The target is a glutaredoxin domain-containing protein from Bacillaceae, and the sequence here may be just one domain of it. The binder is an antibody Fv with a heavy chain (HC) and a light chain (LC), each numbered sequentially from its first residue.

Target: MDKEILVYSSNNCSFCAKLKSWLDENNIPYINRDIDVPEIQKEFEKFNIYGIPVIFITDKNTKKTTRIVGFQPDAIKQVLEL

Starting design: VH: QVQLVESGGGVVQPGRSLRLSCAASGFTFSKDAMHWVRQTPDRGLEWVAIIYDDGINKFYADSVKGRFTISRDNYKNTLYLQMNSLRAEDTAVYFCARDVTDYEPGTLHLYWGQGTLVTVSS VL: DIQMTQSPSTLSASVGDRVTITCRASQSIFSYLAWYQQKPGKAPKLLIYKASNLHTGVPSRFSGSGSGTEFTLTISGLQPDDFVTYYCLQYLQGFTFGQGTKVEIK

A model of the two together, with the target as the first chain:
Amino acid sequence: MDKEILVYSSNNCSFCAKLKSWLDENNIPYINRDIDVPEIQKEFEKFNIYGIPVIFITDKNTKKTTRIVGFQPDAIKQVLEL
Amino acid sequence: QVQLVESGGGVVQPGRSLRLSCAASGFTFSKDAMHWVRQTPDRGLEWVAIIYDDGINKFYADSVKGRFTISRDNYKNTLYLQMNSLRAEDTAVYFCARDVTDYEPGTLHLYWGQGTLVTVSS
Amino acid sequence: DIQMTQSPSTLSASVGDRVTITCRASQSIFSYLAWYQQKPGKAPKLLIYKASNLHTGVPSRFSGSGSGTEFTLTISGLQPDDFVTYYCLQYLQGFTFGQGTKVEIK
């Protein structure tokens, strides 16, 4: 099933590095949005979430988006049906 | 009028359990993240946990992880904190707090309840 | 967890003095730092968010500065009501309060 994965992260965040390594190890493609960049930081603030990384998984067929906060590989596996 | 009323505090022995409740009114409870924060005279303020509006995304301070569980019932407008394996260092006034979203993004504005005292002693 | 180190723990001053309180984060929190004031027996009150933005209704004698790992709260011209406790709070990753600074009258 086709899913789009959007990740908000920072380069100096250890959980962000763990998440990206885990996604790479499992051959899961994702779009990274770097909150070190001011425009991305303002975009991220609109979600009112107090934690990074944040993952949005959108099903391309249904257009439903699931929000996962932090490094939660079991939750990601469930949404991706792995 | 926004109101947050904590209850369930009391005196308990170490190793025991206690459940705190926070009754919310005057706002759309189901749309806001909710927090537990505790305070002691010698250690000051300590954040304990957050639960987001979805009831699924939850995070805990390291000092309580594995022992405390935050939950919410959006139909009853009630926030809970289940505290297991209580220790003397868990003695504190426990506040629930509403994460107010009526302000510009990036504002951390908490609306606090009155607090409930938990005393863990032999 | 991100550690917050707040100093000093206690500060003695007189009405009219200028004082500074500092917080240091164990890793960069960008500008996601708030300052709270707490009077005895009361809930904490927001003073400053995002390191330097004054919350609505807070007197202009309060100011904040810093980014990354080093932050300061400055009170210019202490008033009688300011002799209370102040906390910094990081809110990039969860929440971590500093240990608090009690401002006492000399």

The site centers on the target's Asn48–Ile52 loop, where Tyr50 meets both antibody chains. Around it lie a helix carrying Gln41, Phe44, Glu45 and Lys46, a strand running from Arg67 to Val69, and a loop with Ile35 and Asp36.

All structures and binding effects described here are computed, and none has been measured. Each trial is compared with the parent, the best design up to that point.

## Trial 1: LC S28T

LC Ser28, in CDR-L1, has no lasting contact with the target. With threonine in its place, predicted binding is essentially unchanged. The new side chain reaches target Asn12, but this peripheral contact seems to add little, and the parent keeps its serine.

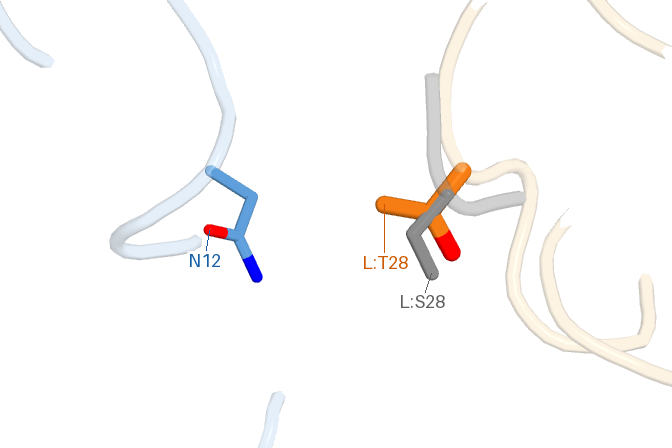
LC S28T near target Asn12, with the old side chain in gray, the new one in orange and target residues in blue. These views use one predicted model apiece and draw its polar contacts as dashes; some don't hold up in repeat predictions, and the text doesn't count them.

## Trial 2: HC G106K + LC F95P

HC Gly106, in CDR-H3, only grazes target Glu45 and Asn48, while LC Phe95, in CDR-L3, rests against target Tyr50. The double mutant is predicted to bind more tightly and becomes the parent.

HC Lys106 lies against Glu45 and hydrogen-bonds with the backbone at Asn48 and Ile49, and LC Pro95 still touches Tyr50. HC His35 joins in at Tyr50, and HC Asp99 and Thr101 pick up Asn48, although LC Gln93 loses target Ile52. A closer fit of CDR-H3 to the central loop may explain the gain, but this trial cannot divide the credit between the mutations.

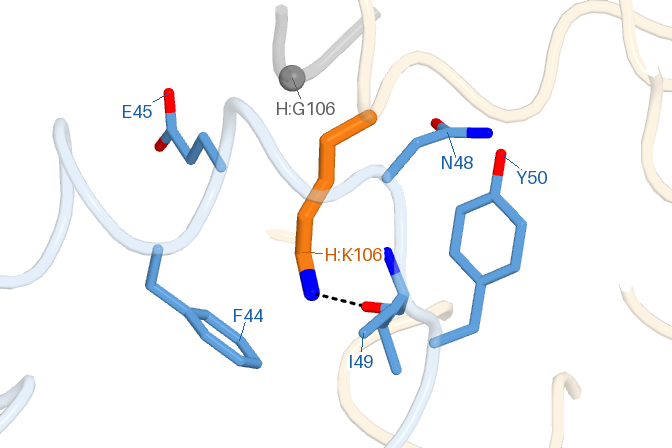
HC G106K with target Phe44, Glu45, Asn48, Ile49 and Tyr50.

## Trial 3: LC Y32R

LC Tyr32, in CDR-L1, sits against Gln41 and Glu45 of the target helix and hydrogen-bonds to Glu45. Arginine here leaves predicted binding sharply reduced, with no reliable placement of the antibody. Although its charge complements glutamate, a flexible arginine probably cannot replace the flat ring and well-placed hydroxyl.

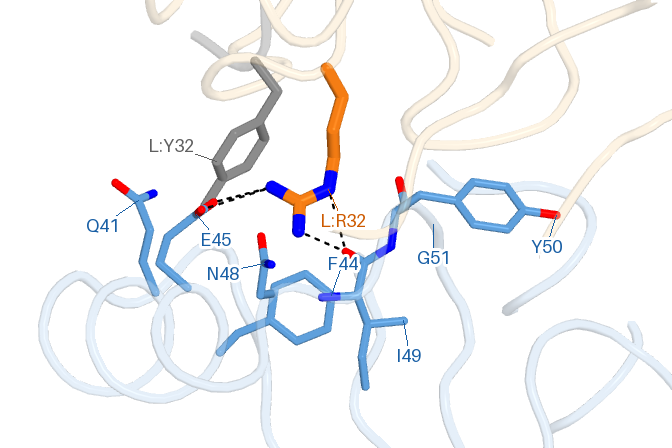
LC Y32R with target Gln41, Phe44, Glu45 and the Asn48–Gly51 stretch.

## Trial 4: HC Y52W

HC Tyr52, in CDR-H2, leans on target Ile49 and hydrogen-bonds to the backbone of target Tyr50. The tryptophan variant comes out far behind in the prediction, and its binding mode is uncertain. The indole is bulkier and lacks the hydroxyl, and either difference could spoil the fit.

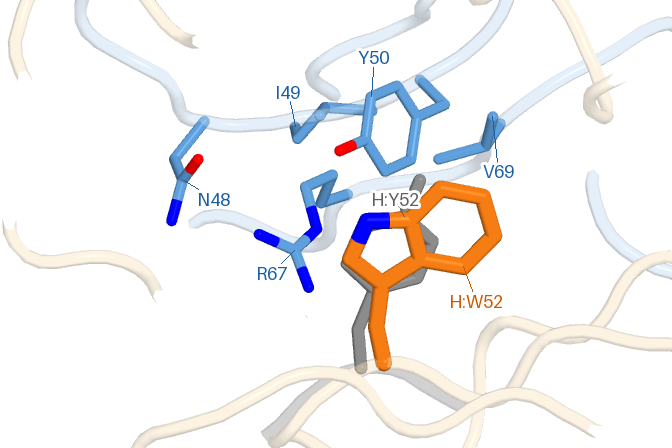
HC Y52W with target Asn48, Ile49, Tyr50, Arg67 and Val69.

## Trial 5: HC N57K

In the same CDR, HC Asn57 touches target Val69 and hydrogen-bonds to the backbone of Arg67 and Val69. The predicted effect of lysine is strongly negative, and no dependable complex emerges. A short amide can both donate and accept hydrogen bonds along a strand edge. Lysine only donates, and it would bring positive charge near Arg67.

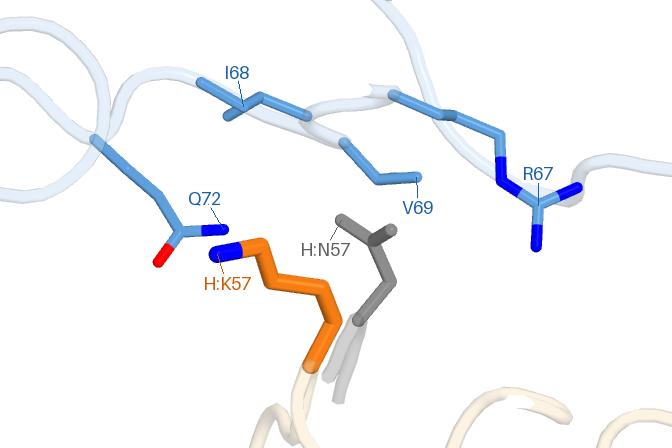
HC N57K laid onto the parent's pose, with target Arg67, Ile68, Val69 and Gln72.

## Trial 6: HC Y52F

This mutation keeps the ring that HC Tyr52 sets against target Ile49 and removes the hydroxyl that bonds to the Tyr50 backbone. The variant is predicted to bind much more weakly, without a settled orientation. Since nothing else changes, that hydrogen bond looks important, which would also fit the tryptophan result.

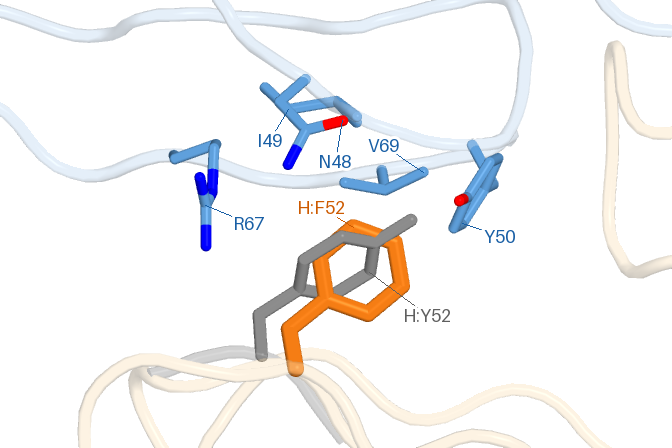
HC Y52F beside target Asn48–Tyr50, Arg67 and Val69.

## Trial 7: LC F30V + L92P

LC Phe30, in CDR-L1, contacts target Ile35 in this parent, and LC Leu92, in CDR-L3, shares a backbone hydrogen bond with target Gly51. The pair scores far below the parent in predicted binding, and the model cannot place it with confidence. Valine offers less hydrophobic surface, while proline restricts the backbone and has no amide hydrogen. Either could be responsible.

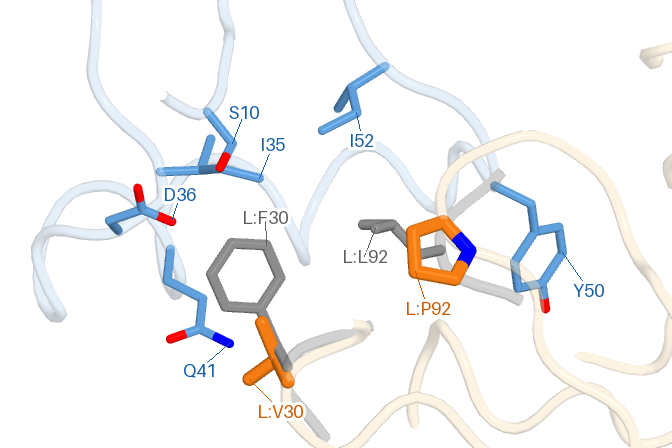
LC F30V + L92P with target Ser10, Ile35, Asp36, Gln41, Tyr50 and Ile52.

## Trial 8: HC D53Y + LC F30S

HC Asp53, in CDR-H2, forms a salt bridge with target Arg67, and LC Phe30 lies against target Ile35. Replacing both greatly reduces predicted binding and leaves the pose unresolved. The variant gives up a charge pair and a hydrophobic contact at once, so their separate costs are unknown.

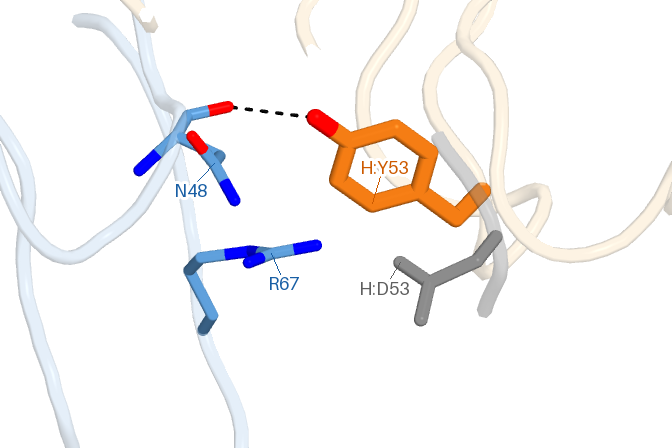
HC D53Y with target Asn48 and Arg67.

## Trial 9: HC K106G + LC Q93S

HC Lys106 contacts target Glu45 and the backbone at Asn48 and Ile49, while LC Gln93, in CDR-L3, touches target Gly51. This combination comes out behind in the prediction.

LC Ser93 keeps the Gly51 contact, but HC Gly106 only brushes Glu45 and Asn48. HC Asp99, Thr101 and Pro105 all let go of Asn48, though HC Asn57 gains target Ile68. The pattern suggests a loosened CDR-H3, but the serine may contribute too.

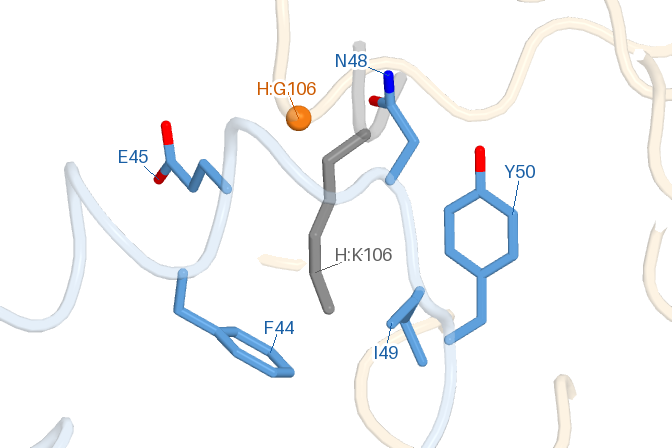
HC K106G with target Phe44, Glu45 and Asn48–Tyr50.

## Trial 10: HC T101L

HC Thr101, in CDR-H3, rests against target Asn48. Leucine is predicted to bind far more weakly, and yields no trustworthy pose. A larger, wholly nonpolar side chain may crowd the polar asparagine or disturb the shape of the CDR.

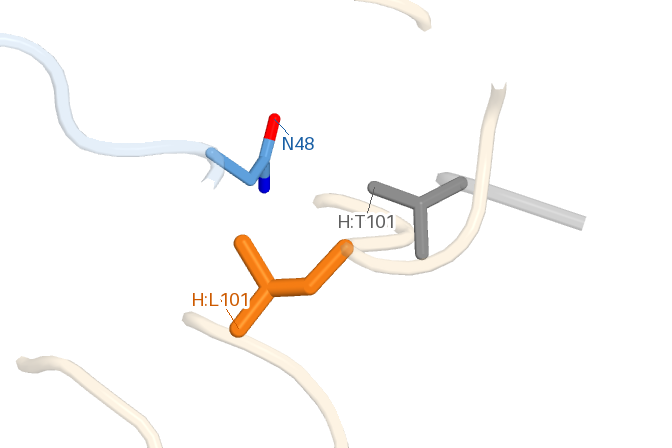
HC T101L laid onto the parent's pose, next to target Asn48.

## Trial 11: HC Y52E

Here glutamate replaces HC Tyr52, the partner of target Ile49 and the Tyr50 backbone. The predicted effect is strongly negative, with the complex poorly defined. Glutamate has no ring and normally cannot donate a hydrogen bond. All three replacements lack tyrosine's hydroxyl, which is the simplest explanation for their shared outcome.

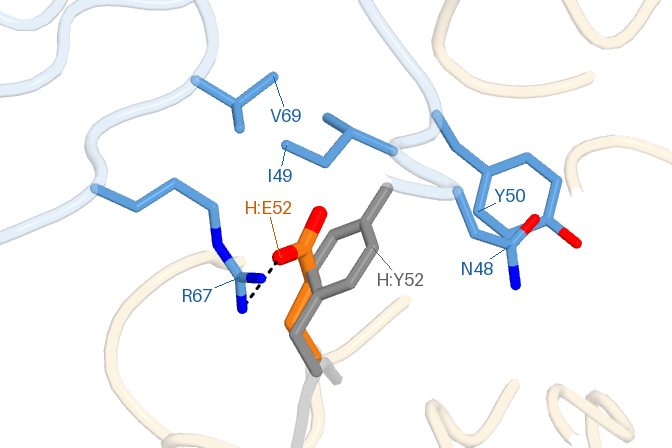
HC Y52E among target Asn48, Ile49, Tyr50, Arg67 and Val69.

## Trial 12: LC Y91F

LC Tyr91, in CDR-L3, lies against target Tyr50. With phenylalanine, predicted binding is improved, and this variant becomes the parent.

The ring keeps its contact, and HC Lys106 now also reaches target Phe44 and Tyr50. Less favorably, HC Asn57 loses target Val69, and HC Glu104 approaches the like-charged target Glu45. These mixed shifts do not clearly explain the gain. The old hydroxyl had no hydrogen bond to the target, so removing it may spare the cost of burying a polar group.

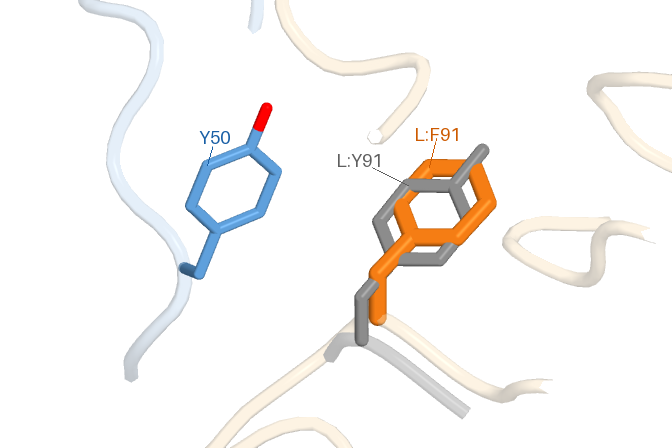
LC Y91F beside target Tyr50.

## Trial 13: HC K106G

HC Lys106 now touches target Phe44, Glu45 and Tyr50, alongside its backbone bonds at Asn48 and Ile49. Reverting it alone to glycine puts the design far behind in the prediction, with no convincing pose. This isolates the value of the lysine in the current parent. It probably both fills space against the target and steadies a loop that glycine leaves flexible.

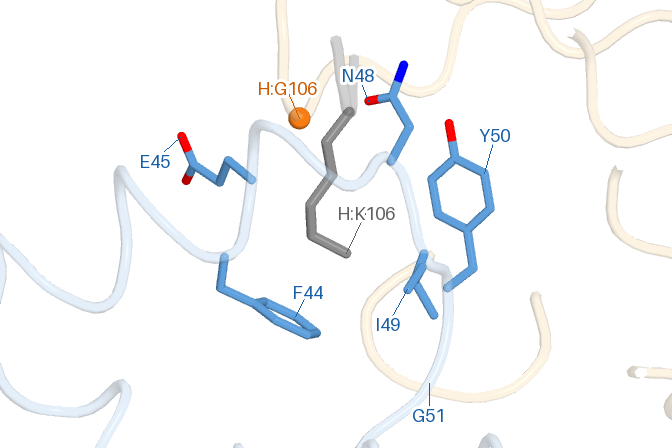
HC K106G with target Phe44, Glu45 and Asn48–Gly51.

## Trial 14: LC F30E

In this parent, LC Phe30 covers target Ile35 and Asp36. Glutamate scores well below it in predicted binding, a large drop.

LC Glu30 trades those contacts for a hydrogen bond to target Ser10, while HC Lys106 loses target Phe44 and LC Gln93 loses target Ile52. An acid seems a poor match for a hydrophobic residue beside an aspartate. The earlier valine and serine variants also fit a preference for a large ring, though each carried a second mutation.

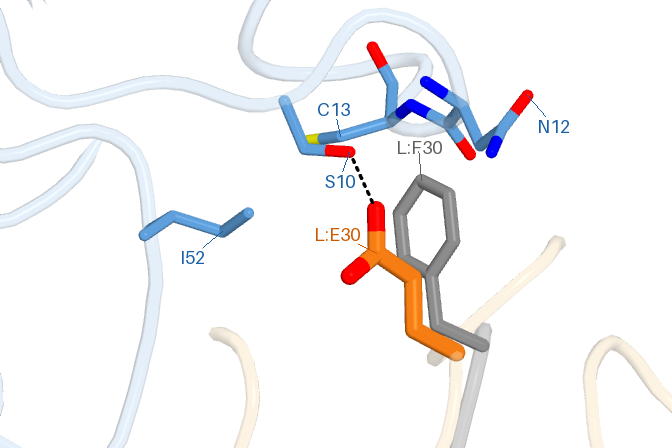
LC F30E, with the parent laid onto the new pose, near target Ser10, Asn12, Cys13 and Ile52.

## Trial 15: LC Y32S

Serine keeps a hydroxyl but drops the ring with which LC Tyr32 spans target Gln41 and Glu45. Predicted binding is greatly reduced.

LC Ser32 hardly reaches either residue, and the hydrogen bond to Glu45 is gone. Other contacts shuffle, with LC Phe30 meeting Gln41 and HC Asn57 regaining target Val69, but evidently do not compensate. Together with the arginine result, this suggests the helix needs tyrosine's shape and reach.

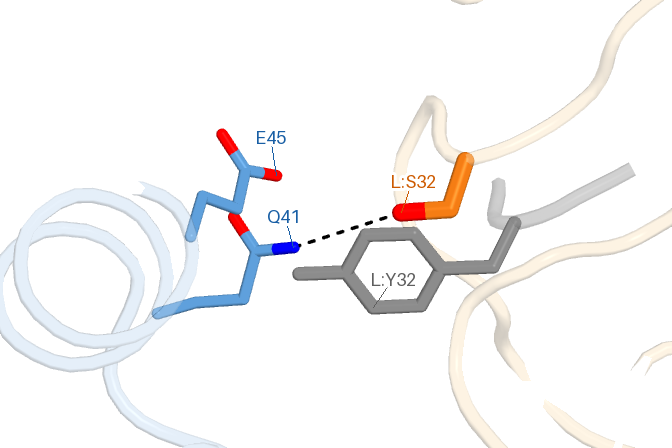
LC Y32S facing target Gln41 and Glu45.

## Trial 16: LC L92F

LC Leu92 touches target Ile52 and has a backbone hydrogen bond with Gly51. The phenylalanine variant is predicted to bind much more tightly and becomes the parent.

LC Phe92 contacts both Ile35 and Ile52, although the Gly51 bond no longer appears. HC Asn57 recovers target Val69, and HC Lys106 loses target Phe44. The larger ring likely bridges a hydrophobic patch that leucine only partly covered.

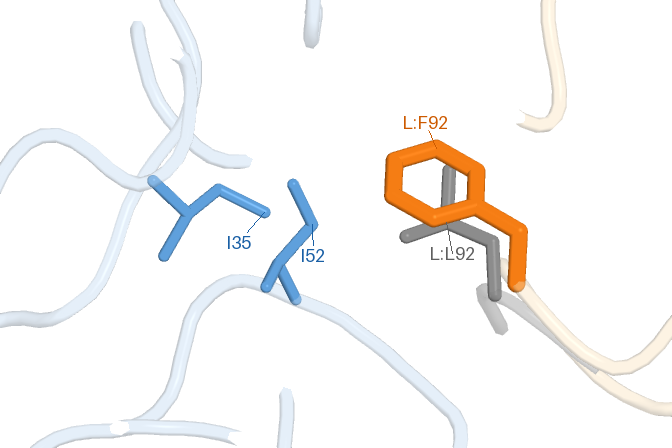
LC L92F with target Ile35 and Ile52.

## Trial 17: HC K106L

HC Lys106 lies against target Glu45 and Tyr50 and bonds with the backbone at Asn48 and Ile49. Leucine scores below the parent in the prediction.

HC Leu106 touches all four residues and keeps the Asn48 bond, and LC Phe92 gains the backbone bond to target Gly51. However, the hydrogen bond to Ile49 is lost. Neither leucine nor glycine has lysine's terminal amine, which probably supplies that bond and suits the nearby acidic Glu45.

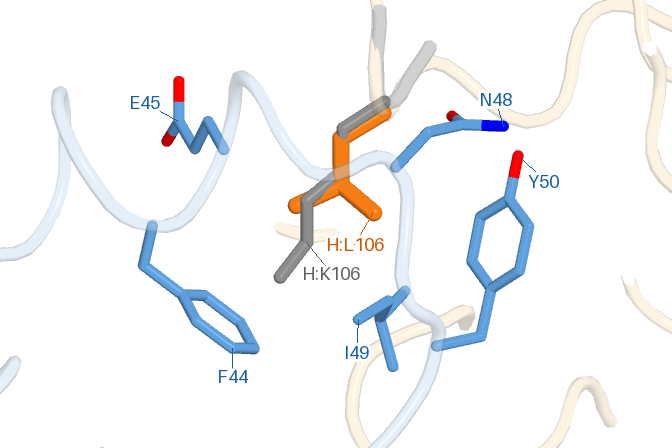
HC K106L with target Phe44, Glu45, Asn48, Ile49 and Tyr50.

## The final design

The best design comes from trial 16 and carries HC G106K with LC Y91F + L92F + F95P. It has a confidently modelled interface and is predicted to bind much more tightly than the starting design. The proline's own contribution was never isolated.

Final design: VH: QVQLVESGGGVVQPGRSLRLSCAASGFTFSKDAMHWVRQTPDRGLEWVAIIYDDGINKFYADSVKGRFTISRDNYKNTLYLQMNSLRAEDTAVYFCARDVTDYEPKTLHLYWGQGTLVTVSS VL: DIQMTQSPSTLSASVGDRVTITCRASQSIFSYLAWYQQKPGKAPKLLIYKASNLHTGVPSRFSGSGSGTEFTLTISGLQPDDFVTYYCLQFFQGPTFGQGTKVEIK

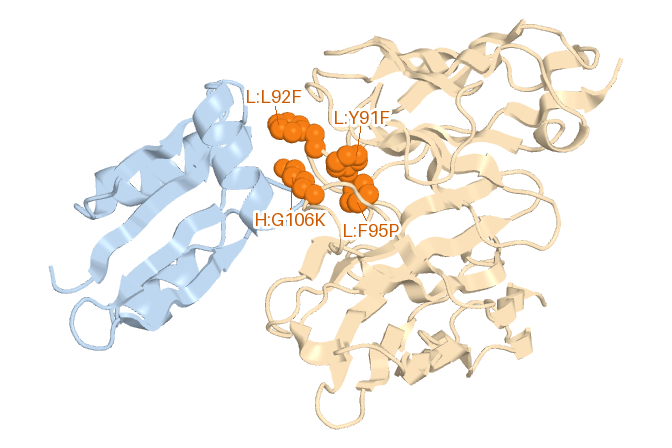
The whole final complex, with the target in pale blue, the binder in pale orange and the side chains that differ from the start as orange spheres.

## What this target wants

The predictions favor a binder that surrounds target Tyr50 and hydrogen-bonds to the backbone of its loop. That means tyrosine at HC 52, lysine at HC 106 and phenylalanine at LC 91, with HC Asp99 and a compact HC Thr101 meeting target Asn48.

Around that center, they favor phenylalanine at LC 92 across target Ile35 and Ile52, and tyrosine at LC 32 against target Gln41 and Glu45. LC Phe30 also appears worth keeping, although it has no steady contact in the final model. Along the target strand, HC Asn57 supplies backbone hydrogen bonds, and HC Asp53 and Asp54 pair with Arg67, though neither acid was tested alone.

The predictions argue against removing the hydroxyl at HC 52, putting glycine or leucine at HC 106, or enlarging HC 101 to leucine. They also disfavor trading the CDR-L1 rings for small or charged residues, and placing lysine at HC 57. Dropping a hydroxyl is favored at LC 91, where it has no partner on the target, and disfavored at HC 52, where it does.